# An antibody Fv against a Vibrio DUF952 protein

The starting design is an antibody Fv whose heavy and light variable domains both rest on the target, a DUF952 domain-containing protein from Vibrio. All structures and outcomes here are computed, and none is measured.

Target: MLYHLLTKDDYRKYESTEYYKPASFKNDGFIHLAYKEQVQKILDCFFVGVNEVYLLEIDINAVAQSLKDEPPAGIVDNGVLYPHLYSPLWKQAVVKTIRLVTDSAGALKANL

Starting design: VH: EVQLQESGPSLVKPSQTLSLTCSVTGVSVDDYQWNWIRKFPGNKFEYMGYIDEDGDTLYNPSLKSRISFTRDTSKNQFYLKLNSVTTEDTATYYCAINSGTIWGAGTTVTVSS VL: DVVMTQSPVSLPVSLGDQASISCRSSQSFSLTYYGIALHWFLQKPGQSPKLLIYKVSNRYSGVPDRFSGSGSGTDFTFKISRVEAEDLGVYFCFQITFDDMTFGGGTKLEIK

The predicted pose of the binder on its target:
């Protein structure tokens, strides 16, 4: 399974479309995905202070043709590869949506 | 409510190992990313690294050869070991949760002969 | 490694003045999908640091609206619209990229 992290506003855009492209797609040419074990690490690093995130759980087989493991874009290469999706996200490739809200410690916990 | 408290020696001799404890209340140490950060004389902060929810560690490269983090679920604590200290390791040491959303009060460690 | 250069080192003010603090990074943070994990902290005398601004421009819970942040690329600014006595202390920017987490050198806000 692959994961895509959305803000509330981006989730609203996702809900309204059959093929979803985040705003970053225009400049990057791909959608930033994550493997299960990477999700909490991304939340810990980039979502400090953020109250609410949506996770899209994506069938890897539904997107495999356009998937490429690459270094993180736009930041220092940490030697870890992340799945990048080189196409719009077809809504039917998403098998589950998980809403995360901060807990009593102010943390977003994926619990995957 | 999450609370963090640092404990350990206030004075360590050069070449010894500094060992610090962060005691956690309000949440389980296994469920969060835990950070060590130090402040040098002159108000300069250095991020030392973390131990995360999976027990994976990340260390500041300048410290990588001398530092290790561990945790103990039964005591609800996490730990810093810093080997081969010098006077340049004199600082106030803080533990923190989730990249600094909550910090402990800090403990001052002096490295001196 | 990303180097954060913060200026000024010391900022003497009168109460009621506007204050402005700059952080510059050695590498651009443009275009990460997850946003820019650049944060601002205040350490008041005798206290632990407190988070004020997260992800460049967002006020953390309970932070007064006189505090603001802005910036992009390599240049980031923190502002206080009207300095109050409780605002005195040392301000730090802090950046996170997966394996590289760096503080700015600090700015001491003090009475003229």
């Amino acid at each position: 399974m692959l994961y895509h992290l959305l803000t509330k506003d981006d989730y609203r855009k996702y809900e309204s479309t059959e093929y979803y492209k985040p705003a970053s797609f225009k400049n990057d040419g791909f959608i930033h995905l994550a493997y299960k074990e990477q999700v909490q690490k991304i939340l810990d690093c980039f979502f400090v202070g953020v109250n609410e995130v949506y996770l899209l759980e994506i069938d890897i087989n539904a997107v495999a043709q356009s998937l490429k493991d690459e270094p993180p874009a736009g930041i220092v290469d940490n030697g870890v590869l992340y799945p990048h999706l080189y196409s719009p996200l077809w809504k039917q490739a998403v098998v589950k949506t998980i809403r995360l809200v901060t807990d009593s410690a102010g943390a977003l916990k994926a619990n995957l | 409510e999450v609370q963090l408290q640092e404990s350990g020696p206030s004075l360590v001799k050069p070449s010894q190992t500094l060992s610090l404890t962060c005691s956690v209340t309000g949440v389980s140490v296994d469920d969060y990313q835990w950070n060590w950060i130090r402040k040098f004389p002159g108000n300069k902060f250095e991020y030392m690294g973390y131990i995360d929810e999976d027990g994976d560690t990340l260390y500041n490269p300048s410290l990588k050869s001398r530092i290790s983090f561990t945790r103990d679920t039964s005591k609800n604590q996490f730990y810093l070991k810093l080997n081969s200290v010098t006077t340049e390791d004199t600082a106030t040491y803080y533990c923190a949760i989730n990249s600094g959303t909550i910090w402990g009060a800090g403990t001052t460690v002096t490295v001196s002969s | 490694d990303v180097v954060m250069t913060q200026s000024p080192v010391s900022l003497p003010v009168s109460l009621g003045d506007q204050a402005s603090i700059s952080c510059r990074s050695s590498q651009s943070f443009s275009l990460t999908y997850y946003g820019i994990a650049l944060h601002w902290f205040l350490q008041k005398p005798g206290q632990s640091p407190k988070l004020l601004i997260y992800k460049v421009s967002n006020r953390y819970s309970g932070v007064p609206d006189r505090f603001s942040g802005s910036g992009s690329g390599t240049d980031f600014t923190f502002k206080i619209s009207r300095v109050e006595a409780e605002d005195l202390g040392v301000y730090f920017c802090f950046q996170i990229t997966f394996d590289d987490m760096t503080f700015g050198g600090g700015t001491k806000l003090e009475i003229k």

Residues are numbered sequentially along each chain, not by an antibody scheme. The heavy chain meets the target's helix at K41 and D44 and its loop from D103 to K109. The light chain surrounds target F46 and reaches toward target H4 and I75. Each round applies one or more swaps to the template, the best design so far.

## Heavy CDR1 and CDR2, and the loop around target I75

What happens to affinity when heavy Y32F/D54K is introduced? Predicted affinity falls sharply. Heavy Y32 hydrogen-bonds to target D103, which phenylalanine cannot do without a hydroxyl. Heavy D54 forms a salt bridge with target K41, whereas lysine brings a like charge and only grazes target E37. Either swap could be responsible.

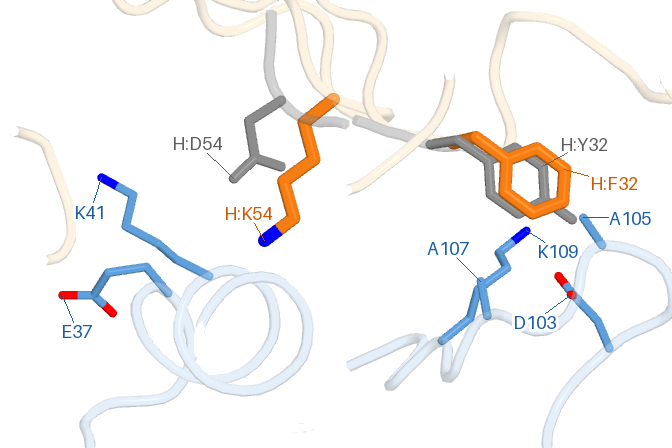
Heavy Y32F/D54K with target K41, D103 and K109, showing old side chains in gray, new ones in orange and target residues in blue. Only one of the repeated predictions is pictured each time, with dashes for its possible hydrogen bonds; some don't hold up in repeat predictions, and the text doesn't count them.

Is the light T97L variant predicted to bind more strongly? No, it appears to bind more weakly. Threonine rests against target I75, but leucine finds no lasting contact. Heavy-chain contacts shift too, suggesting that the larger side chain disturbs the overall fit.

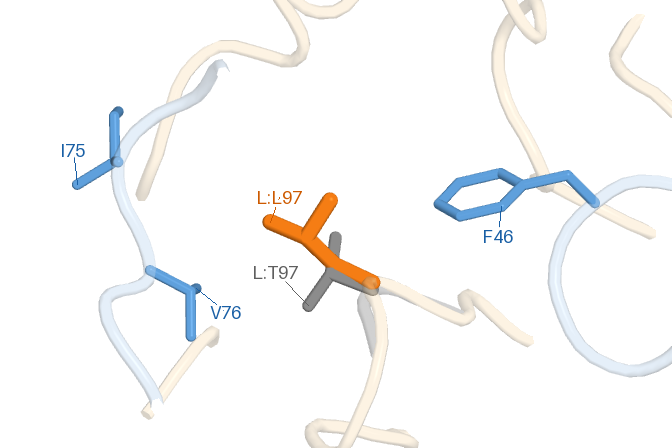
Light T97L with target F46, I75 and V76.

Does heavy Y32D with light T32E make a weaker binder? Yes, a far weaker one by prediction. The template's tyrosine lies against target D103, A105, A107 and K109, and its threonine against target G74. The variant cannot be placed reliably, so its contacts are unknown. Aspartate beside target D103 may be repelled, though this round cannot separate the swaps.

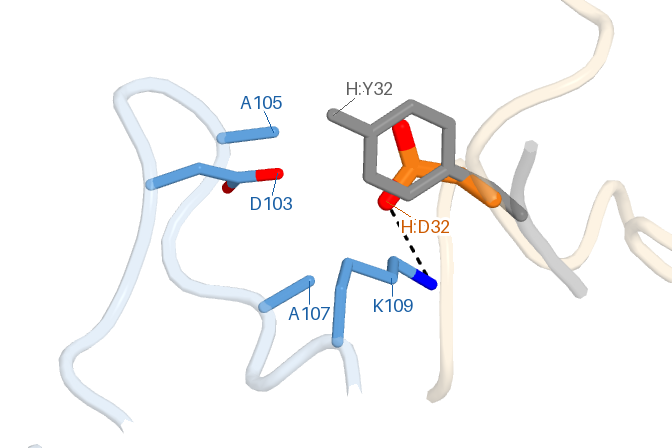
Heavy Y32D with target D103, A105, A107 and K109.

## The CDR3 loops at target D44 and C45

Is heavy S99H expected to increase affinity? Yes, an increase is expected, and this variant becomes the template. Histidine keeps serine's hydrogen bond to the backbone of target D44, and light K55 now packs against target F46. The ring may fill space while preserving the polar bond, although the contacts change too little to be sure.

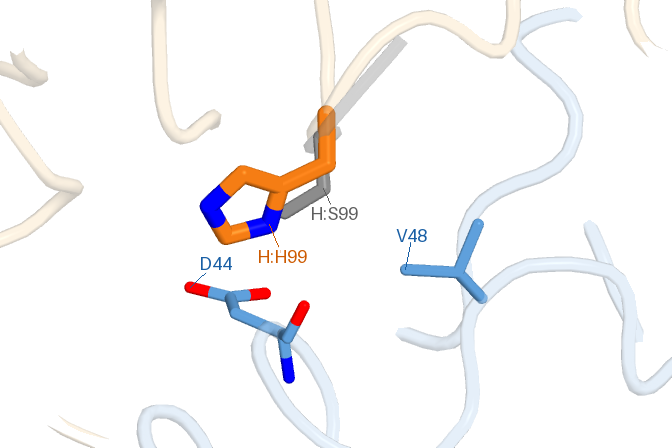
Heavy S99H with target D44 and V48.

Should we worry that light I96S/D99A might harm binding? Yes, binding is predicted to worsen. Light I96 sits against target C45 and light D99 against target N78, and their smaller replacements only brush the surface. Nearby, light F98 loses contact with target I42, C45 and F46, so the pair may remove support for that ring.

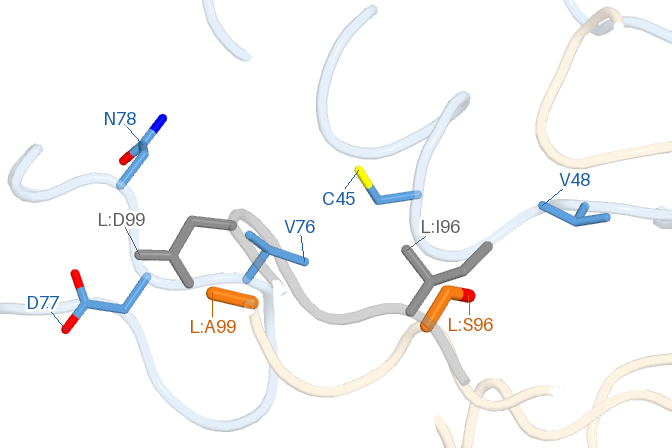
Light I96S/D99A with target C45, V76 and N78.

## The CDR1 tyrosines and the surface around target F46

What does heavy Y32W/D54A do to affinity? Predicted affinity drops steeply. Tryptophan lies against target G106 and A107 without tyrosine's hydrogen bond to target D103, and alanine cannot pair with target K41. Heavy D52 also loses its salt bridge to that lysine. Again, neither swap can be singled out.

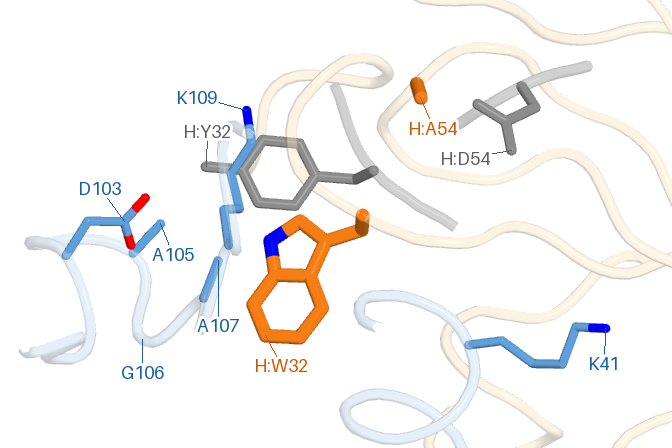
Heavy Y32W/D54A with target K41, D103, G106 and A107.

Is light Y33L/Y34L predicted to bind more strongly? No, it appears to bind much more weakly. Light Y33 hydrogen-bonds to target H4 and the backbone of target L5. Leucine loses those bonds and instead meets target H32, P72 and A73. At light position 34, leucine keeps tyrosine's contacts with target I42, F46 and F47, making position 33 the likelier, though unproven, cause.

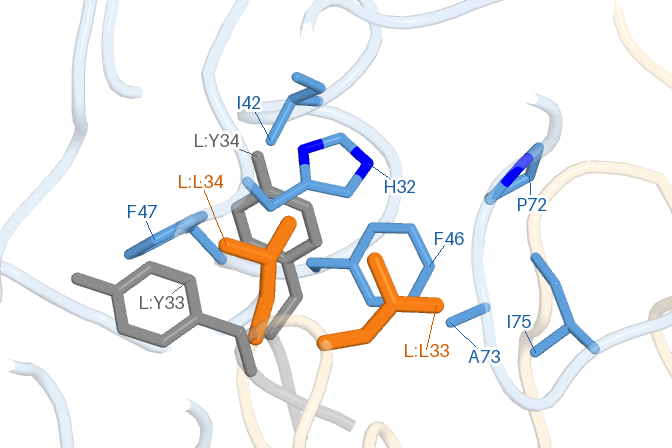
Light Y33L/Y34L with target H32, I42, F46, F47 and P72.

Does light T32L weaken the binder? No, predicted binding is about the same, and the template stays. Leucine gives up threonine's contact with target G74 and only skims target F46 and A73. A hydrophobic side chain presumably gains little unless it is buried.

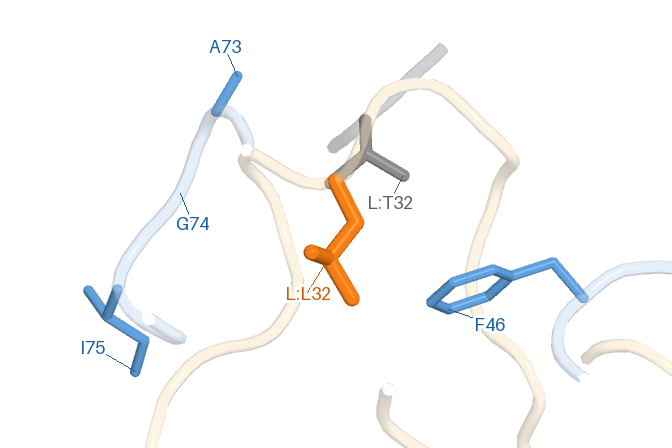
Light T32L with target F46, A73 and G74.

Is light K55E expected to raise affinity? No, a large decrease is expected. Lysine packs against target F46 and hydrogen-bonds to its backbone. Glutamate cannot donate a hydrogen bond to a backbone carbonyl, which probably explains why it hardly engages. Light Y33 also loses its bonds to target H4 and L5.

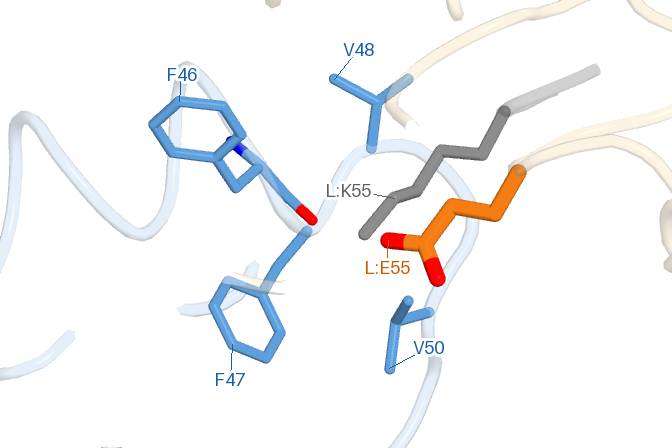
Light K55E with target F46, F47 and V50.

## The heavy chain near target K41, V48 and A107

Is there reason to fear that heavy Q33M/T101L will spoil binding? No, it is predicted to enhance it, and both swaps enter the template. Methionine keeps glutamine's contact with target D44 and adds target K41. Leucine trades threonine's hydrogen bond to the backbone of target A105 for packing against target V48, G106 and A107.

Heavy Y50 and D52 now pack against target K41, with heavy Y50 also hydrogen-bonding to it, while heavy D54 and D56 lose their salt bridges. Closer packing seems to outweigh the lost polar bonds, but the swaps share the credit.

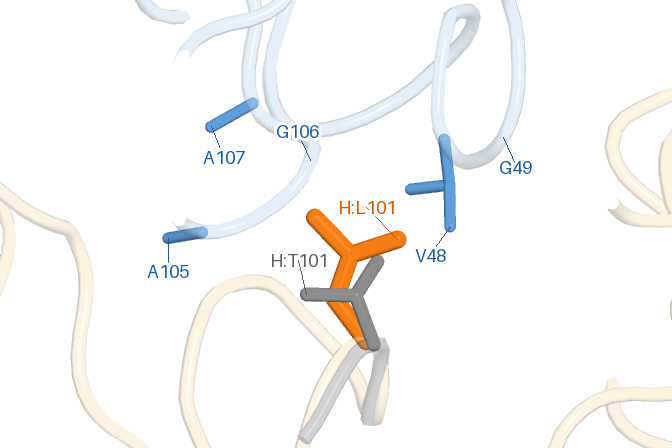
Heavy T101L with target V48, A105, G106 and A107.

What happens when heavy L101E is introduced? Predicted affinity falls a long way. Glutamate makes only glancing contact where leucine nestles against target V48, G106 and A107, and heavy H99 and I102 lose packing too. This nonpolar patch likely offers nothing to offset the cost of stripping water from a charge.

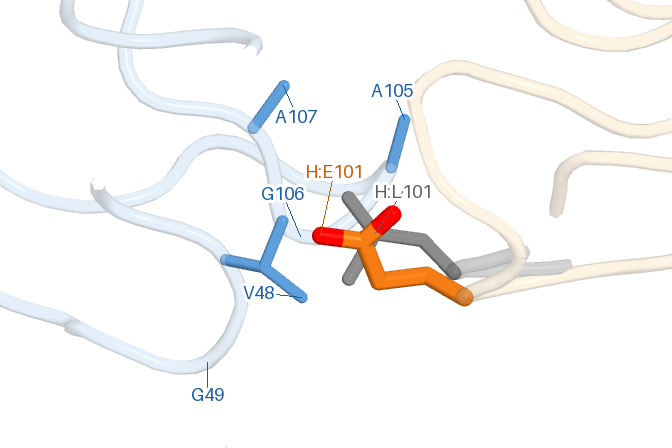
Heavy L101E with target V48, G106 and A107.

## Light CDR1 and the surrounding loops

Is light S30L predicted to bind more strongly? No, it appears comparable and is not kept. Leucine packs against target G74, which serine only grazes, and light T32 gains target I75, but light H39 loses target V48. These small changes may cancel.

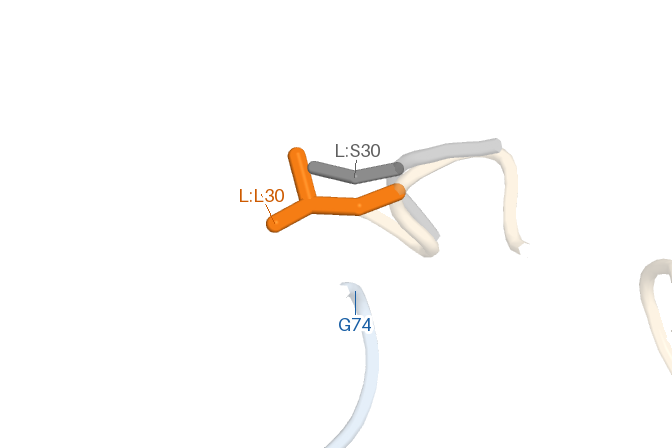
Light S30L with target G74.

Does heavy D52T with light Y33K make a weaker binder? Yes, the prediction is weaker. Threonine loses aspartate's salt bridge and packing with target K41. Lysine keeps tyrosine's bond to the backbone of target L5, but loses the bond to target H4 and the packing on target L5 and P22. Both sites give something up, so either could matter.

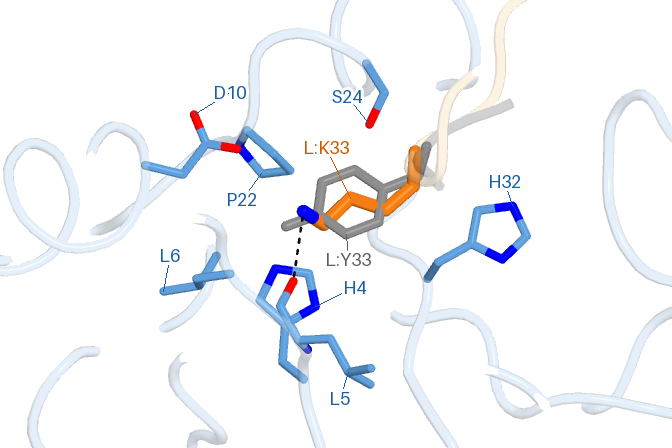
Light Y33K with target H4, L5, P22 and H32.

Is heavy N98Y/L101V expected to increase affinity? No, a decrease is expected. Tyrosine exchanges asparagine's hydrogen bond to target D44 for one to the backbone of target L108, and packs against target D44, V48 and A107. The shorter valine scarcely reaches the surface that leucine covers, and heavy M33, Y50 and D52 stop packing on target K41. The new contacts apparently do not repay these losses.

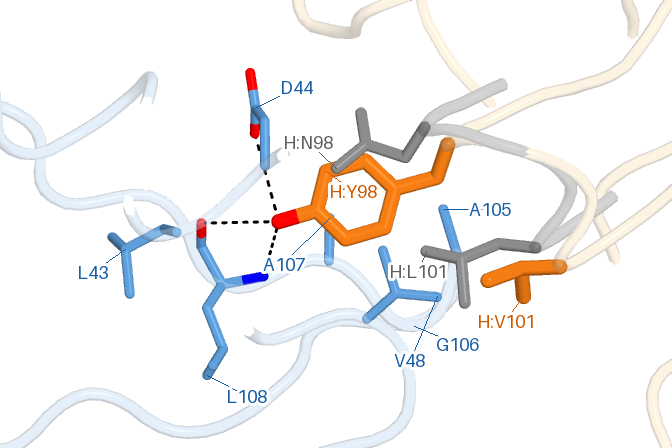
Heavy N98Y/L101V with target D44, V48, A107 and L108.

Should we be concerned about light A37F/D99S? Yes, binding is predicted to suffer. Phenylalanine, like alanine, packs only against target F46, and serine loses aspartate's contact with target N78. Light H39 and F98 lose target V48 and C45, respectively. Crowding by the ring or loss of the aspartate could account for this.

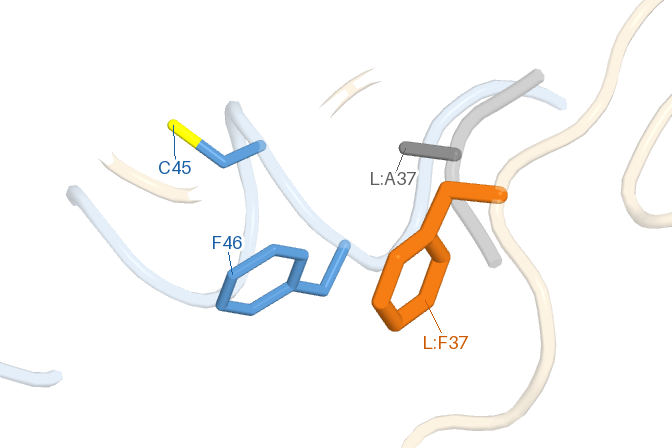
Light A37F with target C45 and F46.

How does affinity respond to heavy I102M with light G35E? It is predicted to fall. Methionine meets target A105 as isoleucine does, and glutamate, like glycine, hardly touches target F46, so direct contacts explain little. The effect may be indirect, since light Y33 loses its bond to target H4 and heavy L101 loses target G106.

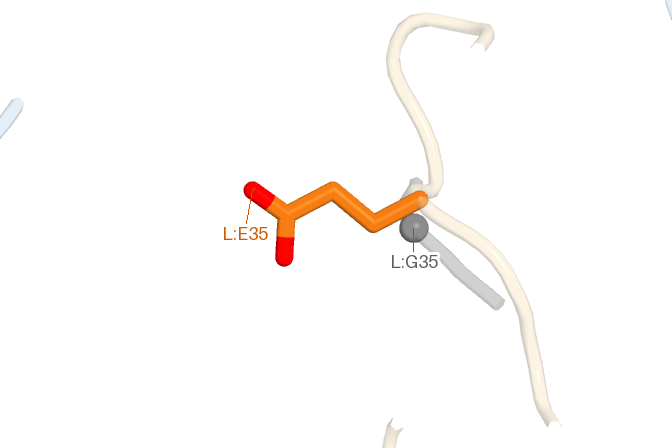
Close-up of light G35E, with no target residue near enough to be drawn.

## What this target wants

The best design carries heavy Q33M/S99H/T101L and an unchanged light chain. It is predicted to bind far better than the start, with a confidently modelled interface.

Final design: VH: EVQLQESGPSLVKPSQTLSLTCSVTGVSVDDYMWNWIRKFPGNKFEYMGYIDEDGDTLYNPSLKSRISFTRDTSKNQFYLKLNSVTTEDTATYYCAINHGLIWGAGTTVTVSS VL: DVVMTQSPVSLPVSLGDQASISCRSSQSFSLTYYGIALHWFLQKPGQSPKLLIYKVSNRYSGVPDRFSGSGSGTDFTFKISRVEAEDLGVYFCFQITFDDMTFGGGTKLEIK

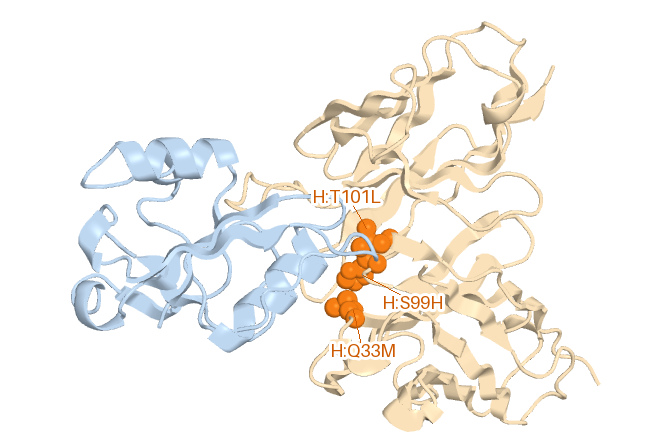
The final complex, with the target in pale blue, the binder in pale orange and side chains that differ from the start as orange spheres.

On the heavy chain, the predictions favor leucine at 101 against target V48, G106 and A107, and histidine at 99 bonded to the backbone of target D44. They favor surrounding target K41 with heavy M33, Y50 and D52, combining packing with a salt bridge. Heavy Y32 appears worth keeping for its bond to target D103, though it is only ever changed alongside another residue.

On the light chain, they favor lysine at 55 for the backbone of target F46, threonine at 97 and, less certainly, tyrosine at 33 for target H4 and L5. Light Y34, A37, I96 and F98 supply the nonpolar surface that meets target I42, C45, F46 and F47.

The predictions argue most clearly against glutamate at heavy 101 or light 55, and also against leucine at light 97. Leucine at light 30 or 32 brings no computed gain, so added bulk seems useful only where it fits without displacing existing contacts.